Designing a nanobody against a YbgC/FadM family thioesterase

The starting design is a nanobody that sits against a largely helical surface of its target, a YbgC/FadM family acyl-CoA thioesterase from Pseudomonadota.

Target: MANVLKKFTYQTKIYYEDTDAGGIVYYANYLKYFERARTELIYSFGYNHKELNDKFDIKIVVHKFSITYKKPIFFEDKIIVESFVRDVSNLRIEMAQNVLRDKEVLAEAMVELVTIDNMGKPKIIPEDLKVKLSSCIQLKT

Starting nanobody: QVQLQESGGGLVQAGGSLRLSCAASGSIAGANFLTWYRQAPGKQREWVATMLSNGSTTYASSVEGRFTLSRDNAKNTVYLQMNSLKPEDTAVYYCNLVLENTAYWGQGTQVTVSS

The two are predicted to dock like this:
């Protein structure tokens, strides 16, 4: 059975503070766009990071991140970050994230997130959050 | 801005049934998730059941087989049918709708199951 990945989108535009002297987005700023997109995804599941921390003693942190820069992002571009949940376990979330301008892919990334408590120990994802994340991987209409 | 109003709570003897309703002031057709939570005094909020974005339903293990989640998009209403109720099901039940990254909550309805 083929899985259908639910697509999450986050749209933003590029300001001077994002760019270097040539009007191109500084490579490190891509991480900010990916992080903001993931935060919006968490909101769409009915959570926020403060609630996860304060009520569940859970922090979601990046364990591994890789990015391929395909084309530059320019000053005043309108970009879309697409995010997909690829896999989820009790302690780990694997995601793919892409940056687009219109239909053109500008960057591709893979991110592995882990859940830890306030002491840095592994912490199991809340059951309904895990169910919601898992629902993004499976085909159903 | 969506407002949610729960109804259908009350006092019931163990083994009995109740049907909770959650009426939304706007369309629920585009909701990311439609969820019931419950909270007993002195306890943390507990997940009960979720209707996923693809229309399928999933349940906490403590209620699976006894509770059934459904919806009526024409009435913008979510239902929780609760059968074979136990004293442990006593709680305030909250409806939650997530639409466009925003979570909306009802005020809750009390369910009390006597032994």
């Amino acid at each position: 059975m083929a899985n259908v990945l639910k697509k999450f989108t986050y749209q933003t535009k590029i300001y001077y503070e994002d760019t270097d002297a040539g009007g191109i987005v500084y490579y490190a700023n891509y991480l900010k766009y990916f992080e903001r997109a993931r935060t919006e995804l968490i909101y769409s599941f009915g959570y926020n990071h403060k609630e996860l921390n304060d009520k569940f003693d859970i922090k979601i942190v990046v364990h591994k991140f890789s990015i391929t820069y395909k084309k530059p992002i320019f000053f005043e571009d309108k970009i879309i970050v697409e995010s997909f949940v690829r896999d989820v376990s009790n302690l780990r979330i694997e995601m793919a994230q892409n940056v687009l301008r219109d239909k053109e892919v500008l960057a591709e990334a893979m991110v592995e997130l882990v859940t830890i408590d306030n002491m840095g120990k592994p912490k199991i994802i809340p059951e309904d959050l895990k169910v919601k994340l898992s629902s993004c991987i499976q085909l159903k209409t | 801005q969506v407002q949610l109003q729960e109804s259908g709570g009350g006092l019931v003897q163990a083994g009995g049934s109740l049907r909770l309703s959650c009426a939304a002031s706007g369309s629920i057709a585009g909701a990311n998730f439609l969820t019931w939570y419950r909270q007993a005094p002195g306890k943390q909020r507990e997940w009960v059941a979720t209707m996923l974005s693809n229309g399928s339903t999933t349940y906490a293990s403590s209620v699976e087989g006894r509770f059934t989640l459904s919806r009526d998009n024409a009435k913008n209403t979510v239902y929780l049918q609760m059968n074979s109720l136990k004293p442990e099901d006593t709680a305030v039940y909250y409806c939650n709708l997530v639409l466009e990254n925003t979570a909306y909550w009802g005020q809750g309805t009390q369910v009390t199951v006597s032994s």

Numbering is sequential along each chain, not by an antibody scheme. In the binder's CDR1, Phe33 rests on target Ser44, Phe45 and Lys132, while CDR2 touches target Val131 and Ser135, and CDR3 meets target Tyr43 and Ser44. The framework contributes too, including a salt bridge from binder Arg45 to target Glu51. Every structure and every effect on binding here is computed, not measured.

Round 1. If we put tryptophan in place of the binder's Phe33, do we lose affinity? Prediction: yes, affinity falls. Phenylalanine lies against target Ser44, Phe45 and Lys132, whereas the variant has no reliable pose. The larger double ring may not fit between them.

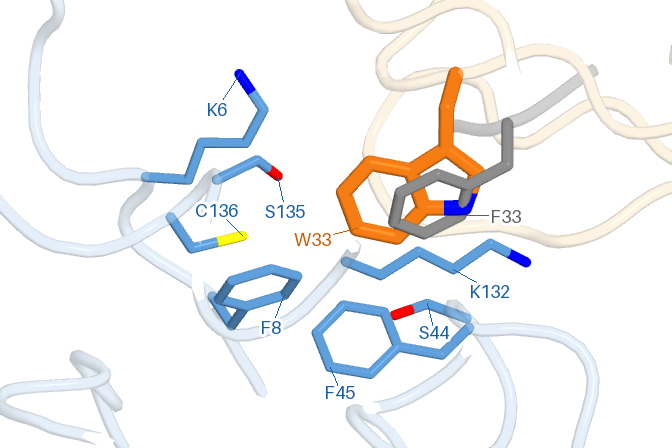
Tryptophan in place of Phe33 near target Ser44, Phe45 and Lys132, with the old side chain gray, the new one orange and target residues blue. Each close-up shows one of several predicted models, with close polar atoms joined by dashes; the description keeps to bonds found in a majority of the models.

Round 2. Would a binder with methionine in place of Phe33 and threonine in place of Asn54 beat the best design so far? Prediction: probably not; it would fall far short. Asn54, in CDR2, has no steady contact to lose, so the missing ring is the likelier cause. With two edits and no dependable pose, that remains an inference.

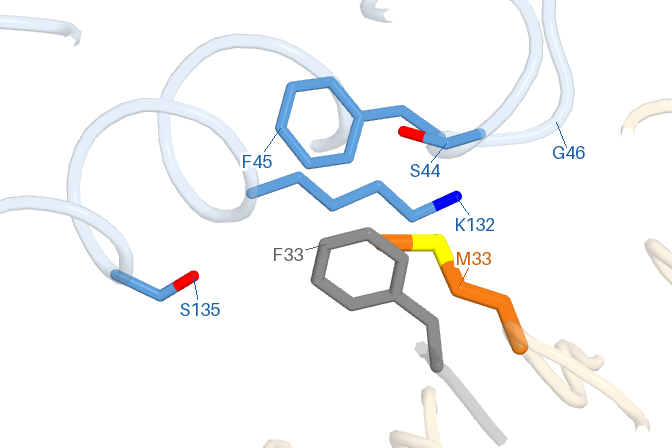
Methionine in place of Phe33, near target Ser44, Phe45 and Lys132.

Round 3. Would glycine in place of the binder's Thr50, with leucine in place of Val98, be a gain or a loss for binding? Prediction: a large loss. Thr50 in CDR2 only grazes target Lys132, and Val98 in CDR3 sits on target Ser44. Glycine might loosen the strand, or leucine might crowd the serine, but the uncertain placement cannot tell us which.

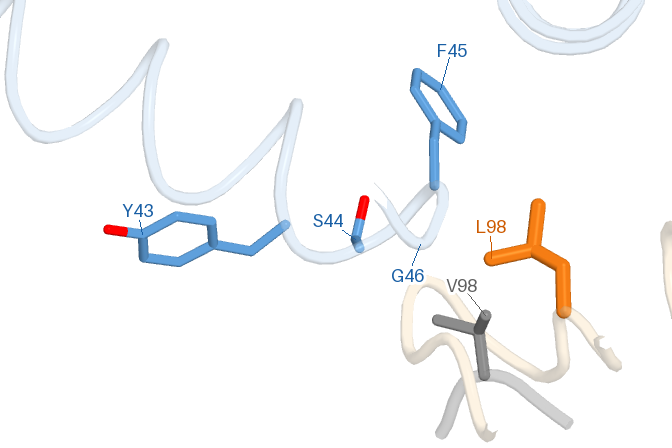
Leucine in place of Val98, near target Tyr43, Ser44 and Gly46.

Round 4. With arginine in place of the binder's Phe33, would the complex be more or less stable? Prediction: much less stable. No convincing pose emerges. Arginine gives up the ring and would bring a positive charge near target Lys132, a plausibly poor match.

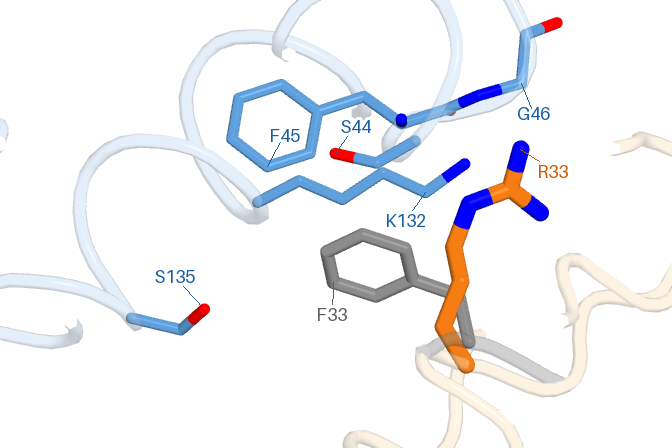
Arginine in place of Phe33, laid onto the earlier design's pose near target Phe45 and Lys132.

Round 5. What does glutamine in place of the binder's Asn32 do to binding? Prediction: neutral. Asparagine hydrogen-bonds to the backbone of target Ser44; the longer glutamine simply leans on that residue. Binder Trp47 and Thr50 gain hydrogen bonds to target Asp128, perhaps compensating. Asn32 stays.

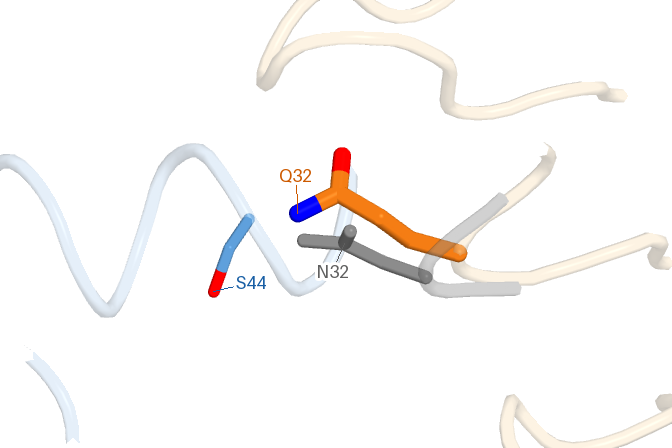
Glutamine in place of Asn32, beside target Ser44.

Round 6. Is leucine in place of the binder's Ala103 an improvement on the best design so far? Prediction: no, it is a step backward. This CDR3 alanine just brushes target Gly46, and the variant cannot be placed with confidence. There may be too little room for leucine.

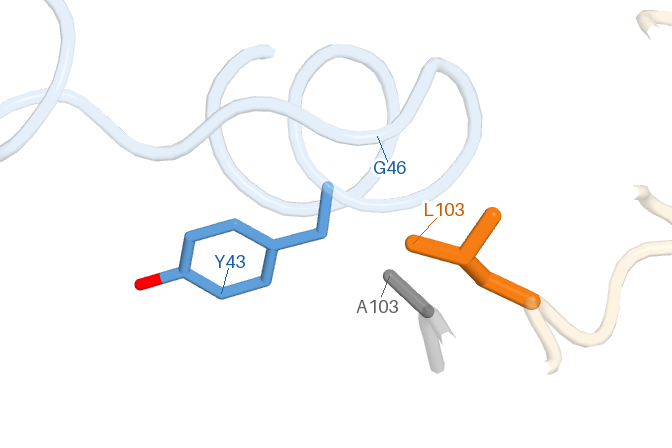
Leucine in place of Ala103, near target Tyr43 and Gly46.

Round 7. Do we lose affinity with leucine in place of both Phe33 and Asn101 in the binder? Prediction: yes, it falls steeply. Besides the ring, we remove a polar CDR3 side chain lying on target Tyr43 and Ser44. No trustworthy pose remains, and either edit could be responsible.

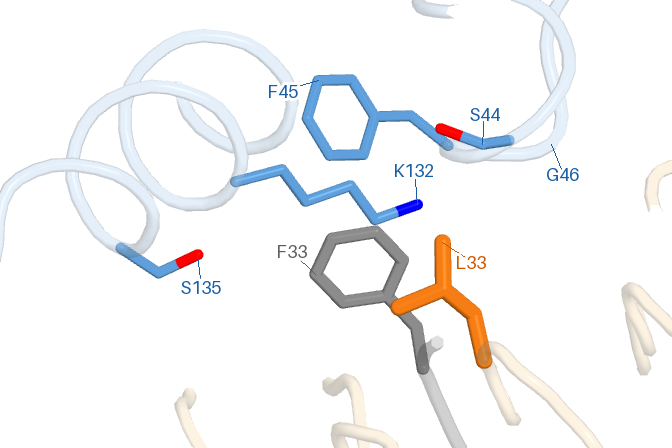
Leucine in place of Phe33, near target Ser44, Phe45 and Lys132.

Round 8. Suppose the binder has leucine in place of both Phe33 and Ser53: would it outdo the best design so far? Prediction: probably not, and by a wide margin. Ser53, in CDR2, has no lasting target contact, and the variant finds no settled pose. Leucine is hydrophobic but may not reproduce the flat face of Phe33, though this pair alone cannot assign the cause.

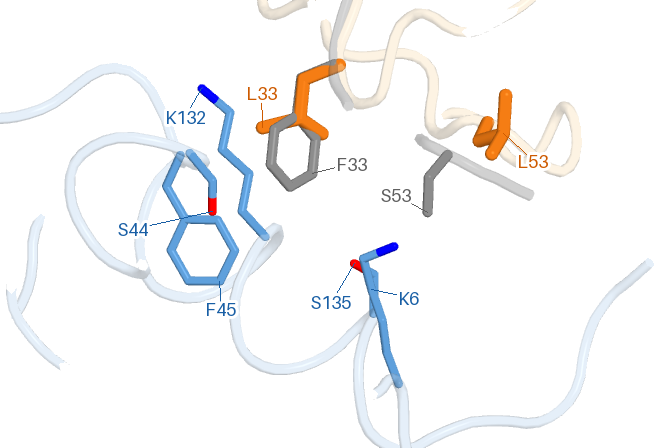
Leucines in place of Phe33 and Ser53, laid onto the earlier design's pose near target Lys6, Phe45 and Lys132.

Round 9. Would binding gain or lose from tryptophan in place of the binder's Asn54 and methionine in place of Asn101? Prediction: it would lose heavily. Asn54 makes no steady contact, while Asn101 meets target Tyr43 and Ser44. Both small amides become larger, greasier groups, but without a credible pose the contacts do not explain the result.

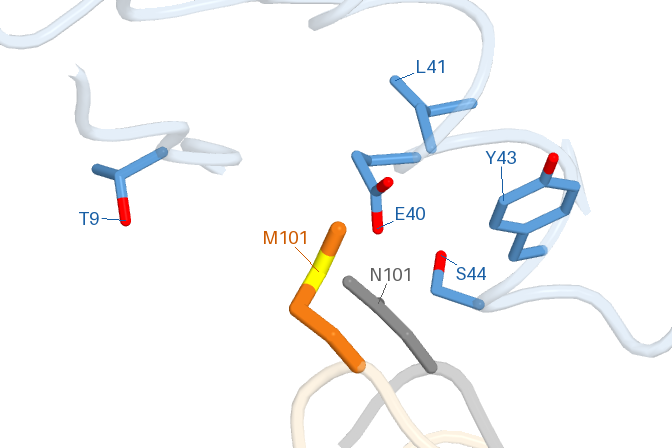
Methionine in place of Asn101, near target Glu40, Tyr43 and Ser44.

Round 10. If only leucine in place of Ser53 goes into the binder, is the complex more or less stable? Prediction: more stable. Where serine made no steady contact, leucine reaches target Lys6, probably using the hydrocarbon stretch of that side chain. This also points to the Phe33 edit as the trouble in round 8. Leu53 is carried forward.

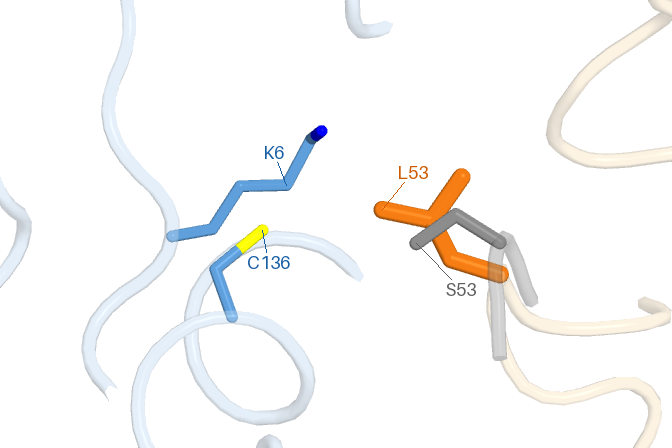
Leucine in place of Ser53, near target Lys6 and Cys136.

Round 11. What is the effect on binding of glutamine in place of the binder's Leu52? Prediction: strongly negative. This CDR2 leucine rests against target Ser135, and with glutamine the pose becomes unreliable. A polar amide presumably makes a poor substitute for nonpolar packing on this helix.

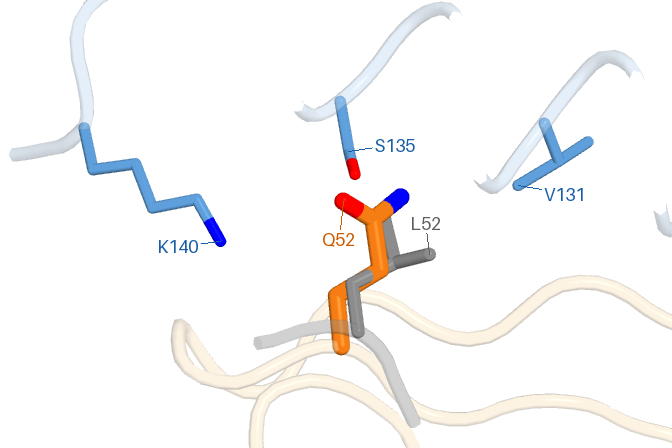
Glutamine in place of Leu52, near target Val131 and Ser135.

Round 12. Does isoleucine in place of the binder's Asn32, with threonine in place of Val98, improve on the best design so far? Prediction: no, it is a setback. Asn32 has no steady contact in that design, while isoleucine reaches target Lys6 and Phe8. Threonine keeps valine's contact with target Ser44 and adds a hydrogen bond to its backbone. Other contacts form too, but binder Leu53 leaves target Lys6 and binder Thr58 leaves target Val131. Those losses may outweigh the additions.

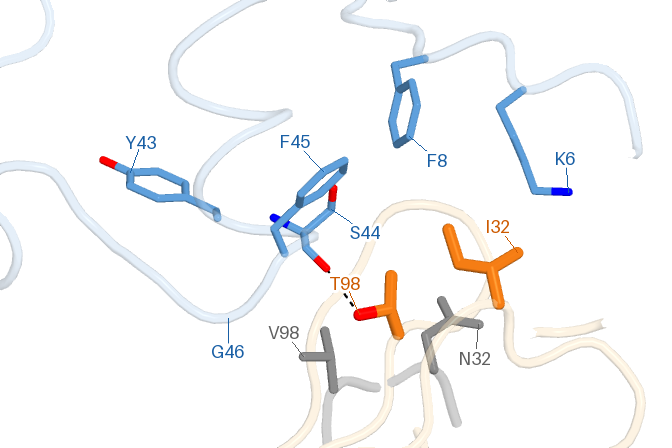
Isoleucine in place of Asn32 and threonine in place of Val98, near target Lys6, Phe8 and Ser44.

Round 13. If the binder takes glutamine in place of Leu52 and threonine in place of Val98, does affinity drop? Prediction: yes, sharply. The original residues touch target Ser135 and Ser44, respectively; the variant has no secure placement. Gln52 alone gives a large predicted loss, so we learn little about threonine.

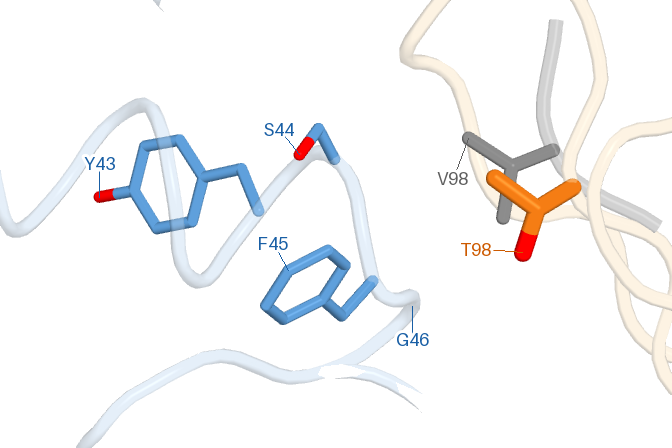
Threonine in place of Val98, near target Ser44 and Gly46.

Round 14. Built with tyrosine in place of Phe33 and arginine in place of Leu52, would the binder beat the best design so far? Prediction: probably not; it would trail far behind. Phe33 lies on target Phe45 and Lys132, and Leu52 on target Ser135. Adding a hydroxyl and a charge may spoil this packing, but no clear pose emerges and the edits cannot be separated.

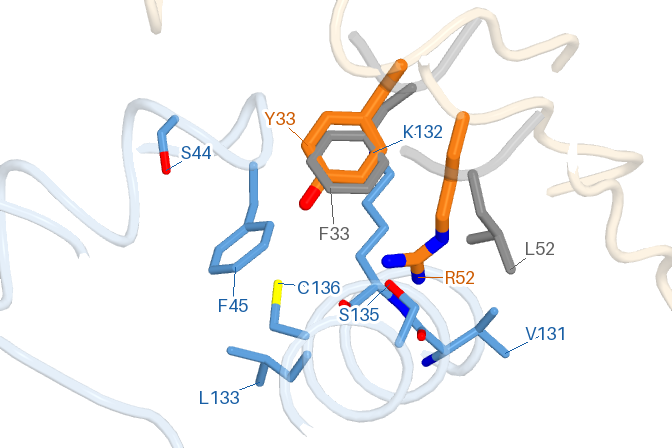
Tyrosine in place of Phe33 and arginine in place of Leu52, laid onto the earlier design's pose near target Phe45, Lys132 and Ser135.

Round 15. Is alanine in place of the binder's Thr50, with glutamine in place of Asn96, a gain or a loss for binding? Prediction: a large gain. Alanine, like threonine, only skims target Lys132. In CDR3, Asn96 has no steady contact, but glutamine, one carbon longer, hydrogen-bonds to the backbone of target Gly46. Binder Asn32 regains its bond to target Ser44, binder Thr35 bonds to target Lys132, and binder Leu52 settles against that lysine. The extra reach is an attractive explanation, but neither edit is tested alone. Both are kept.

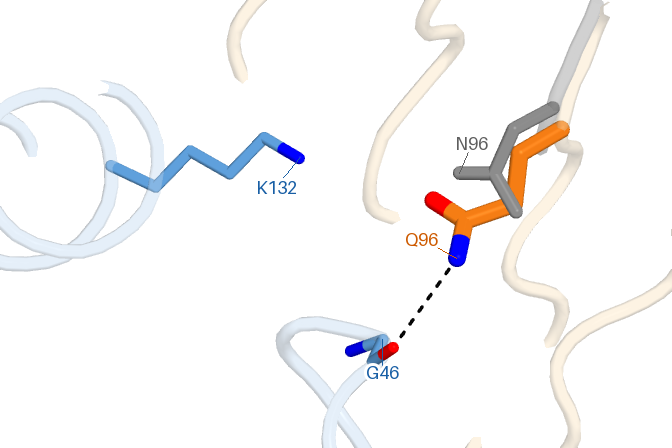
Glutamine in place of Asn96, near target Gly46 and Lys132.

Round 16. With methionine in place of both Thr58 and Gln96 in the binder, is the complex more or less stable? Prediction: far less stable. Thr58 in CDR2 rests on target Val131, and methionine cannot reproduce the amide's hydrogen bond from Gln96 to target Gly46. Either change may matter, and the pose is too uncertain to decide.

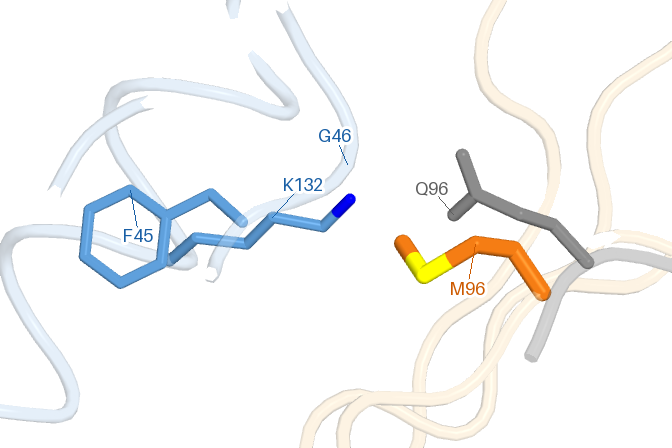
Methionine in place of Gln96, near target Phe45, Gly46 and Lys132.

The best design overall comes from round 15 and carries Ala50, Leu53 and Gln96. It is predicted to bind far better than the start, with moderate confidence in its modelled interface.

Final nanobody: QVQLQESGGGLVQAGGSLRLSCAASGSIAGANFLTWYRQAPGKQREWVAAMLLNGSTTYASSVEGRFTLSRDNAKNTVYLQMNSLKPEDTAVYYCQLVLENTAYWGQGTQVTVSS

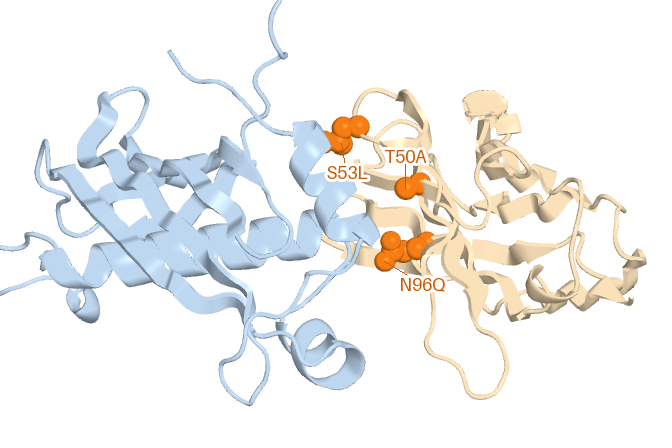
The final complex, target pale blue and binder pale orange, with side chains that differ from the start as orange spheres.

What does this target want from a binder? The predictions favor phenylalanine at binder position 33, against target Ser44, Phe45 and Lys132, and leucines at 52 and 53, against target Lys132 and Lys6. They favor glutamine at 96, reaching the target's Gly46 backbone, together with alanine at 50. The favored design also retains compact Val98 on target Ser44 and Gly46, Thr58 on target Val131, and polar Asn101 bonded to target Glu40. Its framework contacts go untested by edits: Tyr37 and Trp47 at target Asp128, and Arg45 at target Glu51.

The predictions argue against replacing Phe33, putting a polar side chain at 52, or adding bulk at 103. They also caution that new contacts may not pay when established ones are lost.